# Nanobody design against a bacterial nucleotide-binding methyltransferase

This site on a bacterial nucleotide-binding methyltransferase poses a mixed chemical problem. A loop rich in acidic and aromatic residues lies beside an exposed hydrophobic patch, so a binder must cover greasy side chains without stranding nearby charges. Every structure and binding outcome here is computed, not measured.

Target: MHHFLKANGTFIFSIEHPVFTAEGSQDFIYDEDGNIISFPVDHYFDSGKRTVHFLGQDMTKYHRTITQYFESLRQNGFRVDQLKEPTPGEEMQDIPGMRDEFRRPMMLIFSATNIK

Starting nanobody: QVQLQESGGGLVQAGGSLRLSCAASGRTFSIPVMGWFRQAPGKEREFVAAVFKSSGSTYYADSVKGRFTISRDNAKNTVFLQMNSLKPEDTAVYYCAGEARYLGDGILITEIYWGKGTQVTVSS

Predicted complex (target, then binder):
Amino acid sequence: MHHFLKANGTFIFSIEHPVFTAEGSQDFIYDEDGNIISFPVDHYFDSGKRTVHFLGQDMTKYHRTITQYFESLRQNGFRVDQLKEPTPGEEMQDIPGMRDEFRRPMMLIFSATNIK
Amino acid sequence: QVQLQESGGGLVQAGGSLRLSCAASGRTFSIPVMGWFRQAPGKEREFVAAVFKSSGSTYYADSVKGRFTISRDNAKNTVFLQMNSLKPEDTAVYYCAGEARYLGDGILITEIYWGKGTQVTVSS
């Protein structure tokens, strides 16, 4: 998901993190008791289409590397000022399941300035 | 062990609105995609909408785009379907669904969860 926010000549936007999108399923691997084993990262440098299957429905998502996002911005006249990989705030961490967000990055936030 | 419970169905006049809810209970912490399907009498069950847990990305069947909005409250393990501008052809039993995958004894297992359904009837 991409967001464009313009504030004082600065663009702030988020994408789904390339670590999160790479393998395609966007899901943890669980054991039979429901404990998280790991989050898969695979096919990272094979950018392009990913298909998520949901009960016979195929839903399309897309994967790009961090380099591809960064260079796209730079080639279009933006200077990347900051990157952030947000995690749940302290208040949210006691909610069941919320600590799982520390097991892998989900979102990547760019702060960029148009230097054209 | 996972139960999906729909609510919010009923009778409404064409052009009206309804909001369906689906609450998940049990071992639900690993359902990355949840959605809605519907089945009209004498027809196959068809996809309506889906929402991803992580990104909030949504997908809709062409027949409901612009009229239906799916959303999700991850803290409550609840999925909603806001149905506006309802038409008689939207009459169906609406089913909440979820899909989860896990490793059991080294084998990838897919578990599919269906609710019992909630009737939506749109009168002309």
């Amino acid at each position: 998901m991409h967001h464009f926010l313009k504030a004082n000549g600065t663009f702030i936007f988020s994408i789904e993190h390339p670590v999160f999108t790479a393998e395609g399923s966007q899901d943890f691997i669980y054991d039979e008791d429901g404990n998280i084993i790991s989050f898969p990262v695979d096919h990272y440098f094979d950018s392009g289409k990913r298909t998520v299957h949901f009960l016979g429905q195929d839903m399309t998502k897309y994967h790009r590397t961090i380099t591809q996002y960064f260079e796209s911005l730079r080639q279009n006249g933006f200077r990347v000022d900051q990157l952030k990989e947000p995690t749940p705030g302290e208040e949210m961490q006691d909610i069941p399941g919320m600590r799982d967000e520390f097991r892998r990055p989900m979102m990547l936030i760019f702060s960029a300035t148009n230097i054209k | 062990q996972v139960q999906l419970q729909e609510s919010g169905g009923g009778l409404v006049q064409a052009g009206g609105s309804l909001r369906l809810s689906c609450a998940a209970s049990g071992r639900t912490f690993s359902i990355p995609v949840m959605g809605w399907f519907r089945q009209a009498p004498g027809k196959e069950r068809e996809f309506v909408a889906a929402v991803f847990k992580s990104s909030g990305s949504t997908y809709y069947a062409d027949s409901v785009k612009g009229r239906f909005t799916i959303s999700r409250d991850n803290a409550k393990n609840t999925v909603f379907l806001q149905m506006n501008s309802l038409k008689p052809e939207d009459t169906a039993v609406y089913y909440c669904a979820g899909e989860a995958r896990y490793l059991g004894d080294g084998i990838l297992i897919t578990e599919i969860y269906w609710g019992k359904g909630t009737q939506v009837t749109v009168s002309s």

Numbering runs sequentially along each chain, not by an antibody scheme. Each mutant is compared with the parent sequence, the best design so far, and its swaps are kept only where stated.

1. The first mutant has arginine in place of Lys53 in CDR2, and is predicted to bind about as tightly as the parent sequence. Lysine has no steady contact, whereas arginine forms a salt bridge with target Asp27 and hydrogen-bonds to target Tyr30. Losses elsewhere, including binder Ser55's hydrogen bond to target Glu16, may offset this.

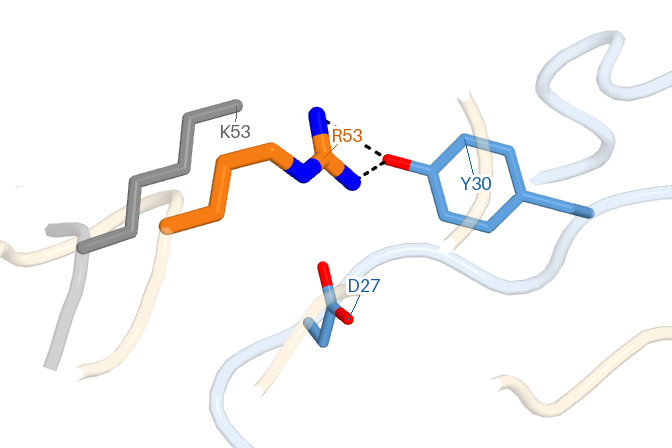
Arginine in place of Lys53 near target Asp27 and Tyr30, with the old side chain gray, the new one orange and target residues blue. Each close-up shows one of several predicted models, with close polar atoms joined by dashes; the text counts only contacts that most of the models share.

2. With aspartate in place of Tyr59 (CDR2), leucine in place of Ala97 and glutamine in place of Leu103 (both CDR3), predicted binding is far looser. No reliable complex emerges. Tyr59 had rested on target Met59, and Leu103 on target Ile29 and Ile37. Polar replacements plausibly suit those surfaces poorly, but no swap is isolated.

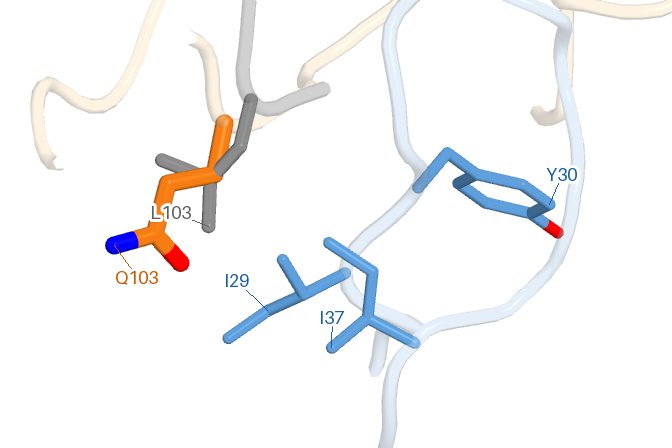
Glutamine in place of Leu103, with target Ile29, Tyr30 and Ile37.

3. Putting aspartate in place of Gly104 in CDR3 leaves modelled binding essentially unaltered. Glycine only grazes target Glu32. Aspartate lies against it, adding contact but also bringing like charges together.

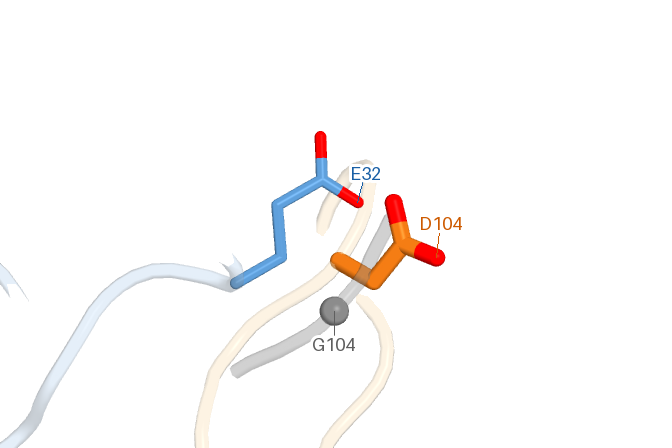
Aspartate in place of Gly104, beside target Glu32.

4. After threonine in place of Ser30 in CDR1, predicted binding appears unchanged. Serine rests on target Tyr30 and threonine merely brushes it, suggesting that this contact contributes little.

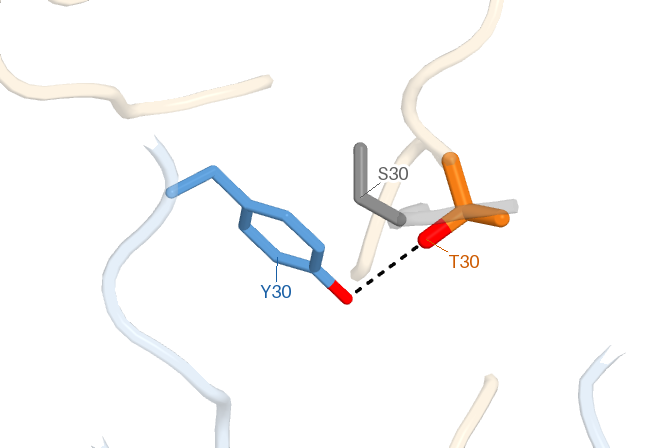
Threonine in place of Ser30, beside target Tyr30.

5. The outcome of aspartate in place of Gly35 (CDR1), lysine in place of Ala50 and phenylalanine in place of Tyr59 (both CDR2) is a large predicted loss. The model finds no dependable pose. Gly35 and Ala50 had faced target Phe54, where charges would probably be costly to bury. Tyr59, which hydrogen-bonded to the backbone of target Thr60, also loses its hydroxyl.

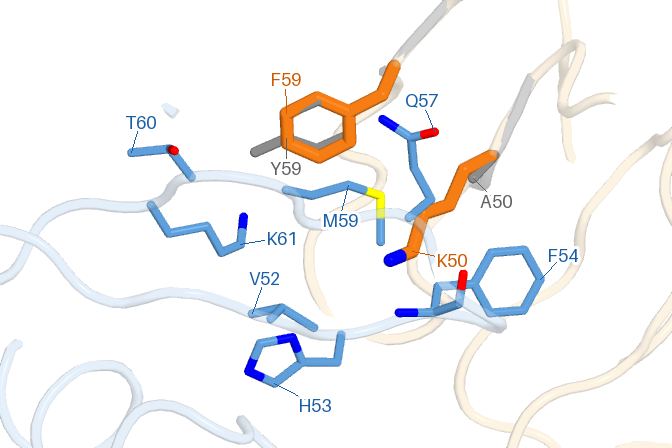
Phenylalanine in place of Tyr59 and lysine in place of Ala50, laid onto the earlier pose near target Val52, Phe54, Met59 and Thr60.

6. This mutant has threonine in place of Ser30 and tryptophan in place of Phe52 (CDR2), and is predicted to bind more tightly. The larger ring keeps target Val52 and Met59, leaves Lys61 and reaches Asp27 and Phe54. Thr30 makes no steady contact and was neutral alone, which points to tryptophan in this background. Both swaps enter the parent sequence.

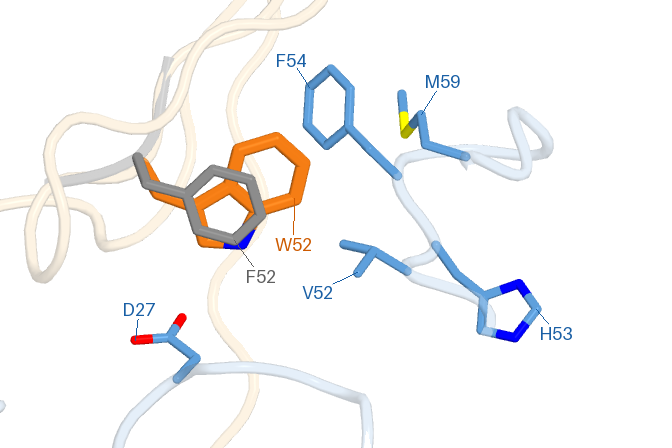
Tryptophan in place of Phe52, with the old binder laid onto the new pose near target Asp27, Val52, Phe54 and Met59.

7. With histidine in place of Tyr102 in CDR3, modelled binding is looser. Both rings touch target Tyr30, Asp31 and Glu32, so the contacts explain little. The smaller ring may cover them less well, and binder Asp105 now approaches the like-charged target Glu32.

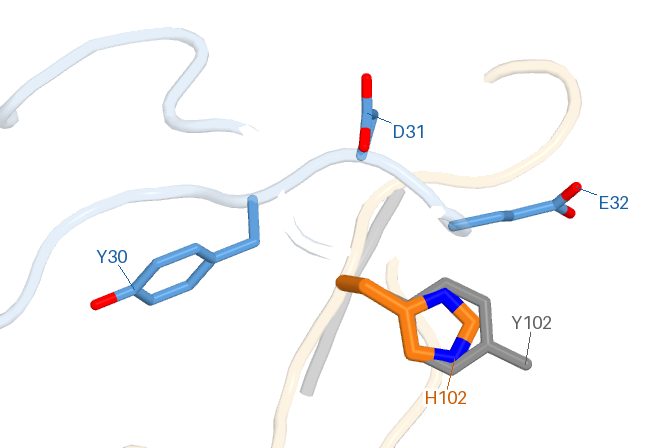
Histidine in place of Tyr102, with target Tyr30, Asp31 and Glu32.

8. Introducing lysine in place of Ser54 (CDR2) and methionine in place of Arg101 (CDR3) severely impairs predicted binding. No convincing complex remains. Ser54 had hydrogen-bonded to target Asp27 and, through its backbone, to target Arg104, while Arg101 only skimmed target Tyr30. Lysine may not fit the serine's niche, though either swap could be responsible.

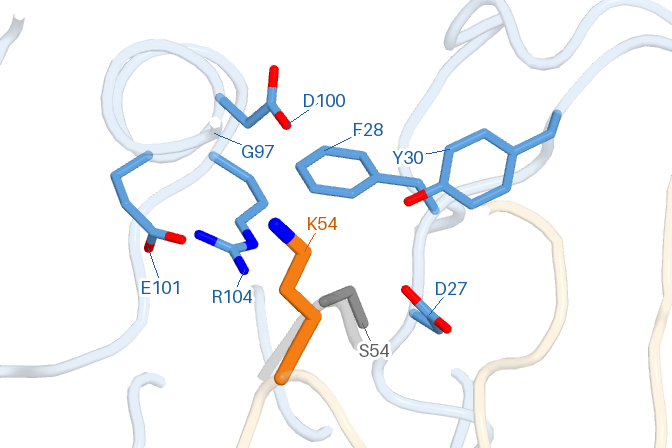
Lysine in place of Ser54, with target Asp27, Phe28 and Arg104 among the surrounding residues.

9. After arginine in place of Lys53, now alongside Thr30 and Trp52, predicted binding improves. Lysine scarcely reaches target Tyr30 and Gly34. Arginine lies against the Tyr30 ring, a good partner for its flat guanidinium group, and hydrogen-bonds to the Gly34 backbone. The swap was neutral earlier, so its value seems to depend on context. It joins the parent sequence.

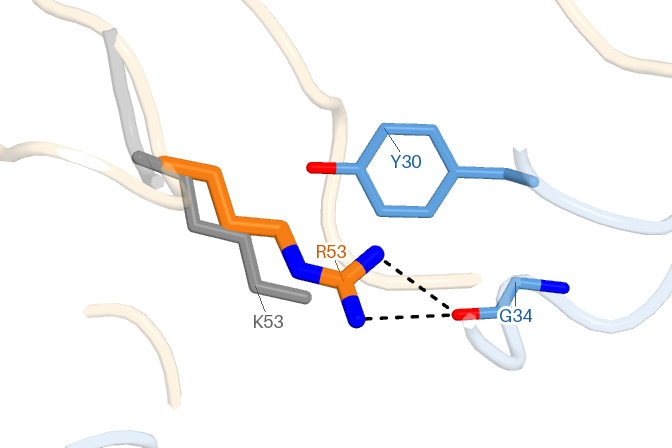
Arginine in place of Lys53, with target Tyr30 and Gly34.

10. The outcome of alanine in place of Gly104 is no real change in computed binding. The added methyl touches target Glu32, but, as with aspartate, closer contact here brings no evident benefit.

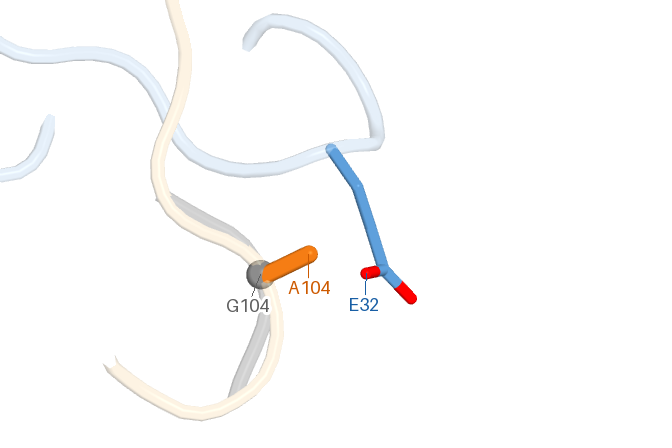
Alanine in place of Gly104, beside target Glu32.

11. This mutant has lysine in place of Arg27, glutamine in place of Phe29 (both CDR1) and proline in place of Ala97, and is predicted to bind far more loosely. Lys27 and Gln29 gain hydrogen bonds to the target's acidic loop, and Pro97 meets target Leu55. However, the Phe29 ring no longer covers target Glu32 through Gly34, and binder Trp52 loses target Asp27 and Phe54. The new bonds apparently cannot compensate.

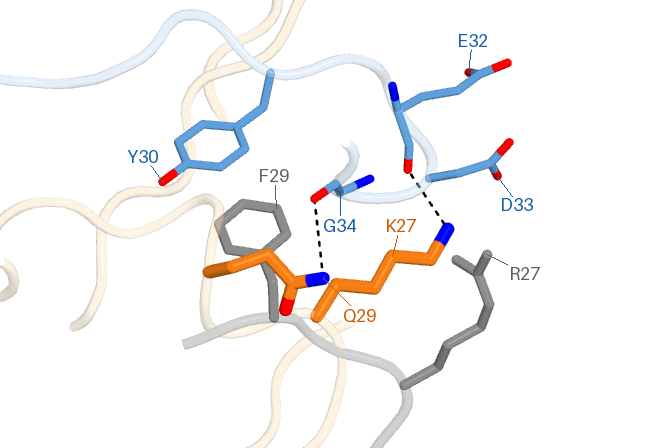
Glutamine in place of Phe29 and lysine in place of Arg27, with the old binder laid onto the new pose near target Tyr30, Glu32, Asp33 and Gly34.

12. With phenylalanine in place of Trp52, modelled binding is tighter. The smaller ring keeps target Asp27 and Phe54 but releases Val52 and Met59. Meanwhile binder Val33 reaches target Leu55, and binder Tyr59 reaches target Phe54. Tryptophan looked preferable before Arg53 arrived, so the better ring may depend on its neighbours. Phe52 returns to the parent sequence.

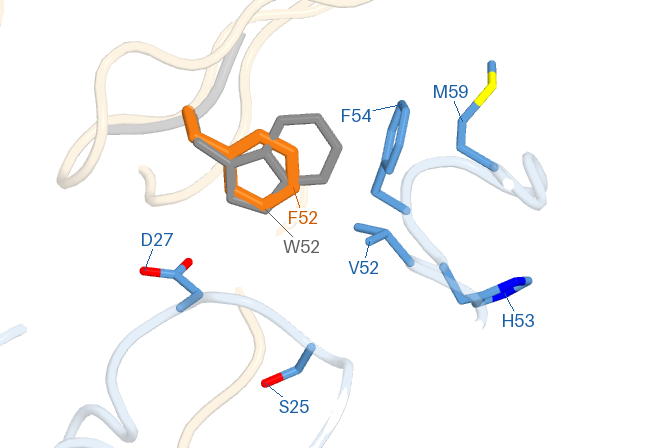
Phenylalanine in place of Trp52, with target Asp27, Val52, Phe54 and Met59.

13. Combining leucine in place of Gly35, glycine in place of Arg53 and lysine in place of Arg101 sharply impairs predicted binding. The pose becomes unreliable. Glycine cannot reproduce Arg53's hold on target Tyr30 and Gly34, and leucine may crowd target Leu55, but the effects cannot be separated.

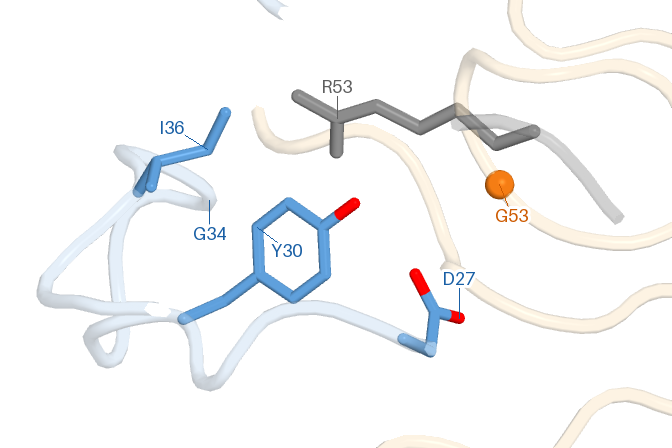
Glycine in place of Arg53, with target Asp27, Tyr30, Gly34 and Ile36.

14. After lysine in place of Gly35, histidine in place of Tyr59 and lysine in place of Leu103, predicted binding is greatly reduced. No trustworthy pose is found. Gly35 had bordered target Leu55, Tyr59 had covered target Phe54 and Met59, and Leu103 had met target Ile29 and Ile37. Each swap brings polarity to a greasy surface, a plausible shared cause.

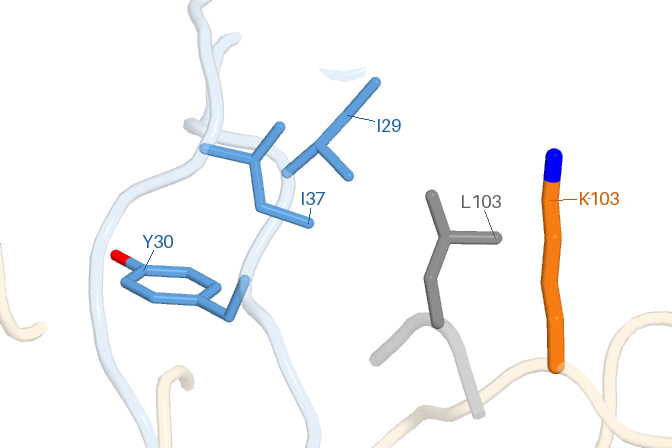
Lysine in place of Leu103, laid onto the earlier pose near target Ile29, Tyr30 and Ile37.

15. The outcome of methionine in place of Ser54 is a large loss in computed binding. Methionine still touches target Phe28 but cannot keep serine's hydrogen bond to target Asp27, and binder Phe52 loses Asp27 too. Together with the earlier lysine mutant, this suggests a need for a small hydrogen-bond donor.

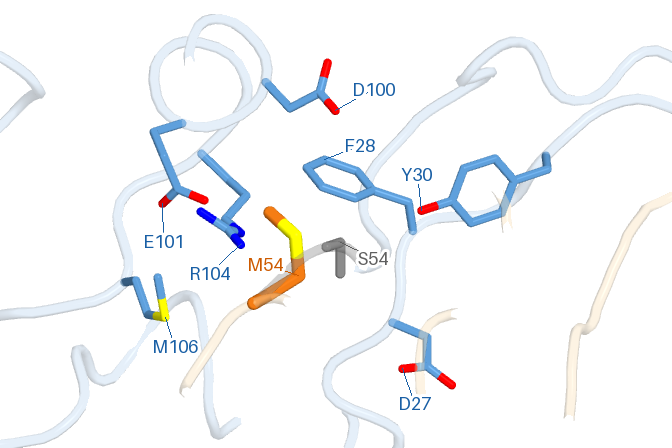
Methionine in place of Ser54, with target Asp27, Phe28 and Arg104 among the surrounding residues.

16. This mutant has phenylalanine in place of Ala97, and is predicted to bind much more loosely. The ring presses on target Leu55, which alanine only grazes, but binder Val33 and Glu99 lose their contact with that leucine. The extra bulk probably disrupts an existing fit.

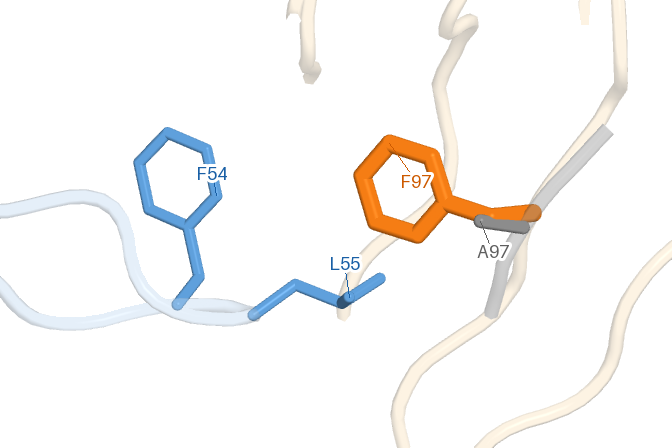
Phenylalanine in place of Ala97, with target Phe54 and Leu55.

17. With valine in place of Phe29, modelled binding is far looser. Phenylalanine lies across target Asp33 and Gly34, while valine makes no lasting contact. The short, branched side chain probably cannot reach this loop.

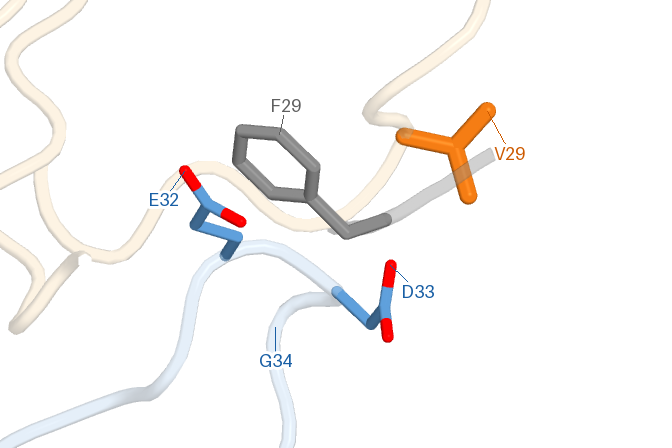
Valine in place of Phe29, with target Glu32, Asp33 and Gly34.

18. Introducing valine in place of Thr30, asparagine in place of Ser57 (CDR2) and tyrosine in place of Leu108 (CDR3) boosts predicted binding. None of the old residues had a steady contact. Val30 now meets target Gly34, Tyr108 covers target Ile29, and Asn57 brushes target Glu16, Phe20, Gln26 and Lys61. Binder Arg101 also gains a salt bridge with target Asp27. No single swap can be credited, and all three enter the parent sequence.

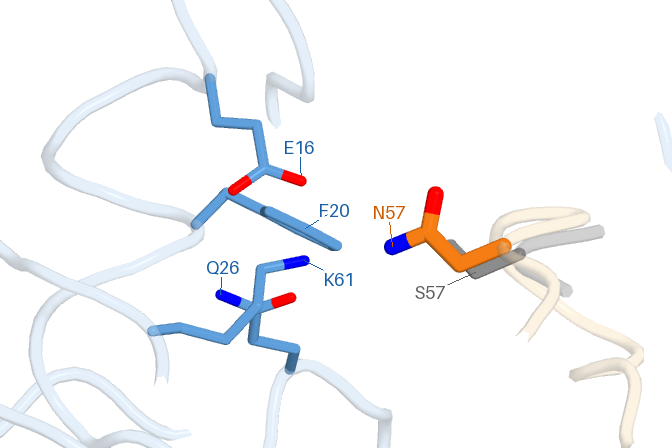
Asparagine in place of Ser57, with target Glu16, Phe20, Gln26 and Lys61.

19. After alanine in place of Gly98 in CDR3, predicted binding appears unchanged. Both residues sit at the very edge of contact with target Leu55, so the methyl seems to add little.

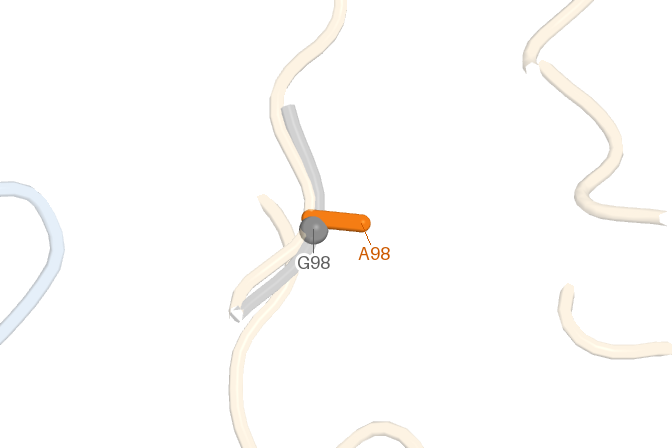
Alanine in place of Gly98, with no target residue close enough to be drawn.

The best design is mutant 18, which differs from the start by Val30, Arg53, Asn57 and Tyr108. It has a confidently modelled interface and is predicted to bind far better than the starting nanobody.

Final nanobody: QVQLQESGGGLVQAGGSLRLSCAASGRTFVIPVMGWFRQAPGKEREFVAAVFRSSGNTYYADSVKGRFTISRDNAKNTVFLQMNSLKPEDTAVYYCAGEARYLGDGIYITEIYWGKGTQVTVSS

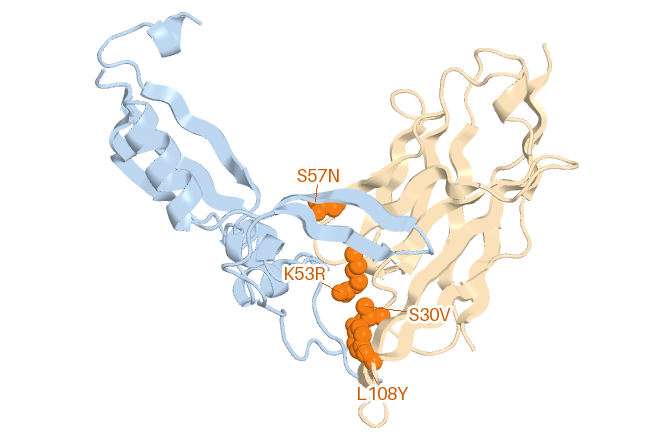
The final complex, with the target pale blue, the binder pale orange and side chains that differ from the start as orange spheres.

Over target Phe54, Leu55 and Met59, the predictions favor a close-fitting hydrophobic surface: binder Val33, Phe37, Phe47, Ala50, Tyr59 and Ile112, with an aromatic ring at 52 and small residues at 35, 50 and 97. At target Asp27 they favor a hydrogen bond from binder Ser54 and a salt bridge from binder Arg101. Along the rest of that loop they favor binder Tyr102 against target Asp31 and Glu32, and binder Leu103 and Tyr108 over the target's isoleucines. Binder Phe29 and Arg53 are also preferred, although neither is a prominent contact in the final model.

The predictions argue against long side chains at binder position 54, bulk at 97, and smaller residues at 29 or 102. Charges facing the hydrophobic patch also look unfavorable, though that evidence comes only from combined swaps.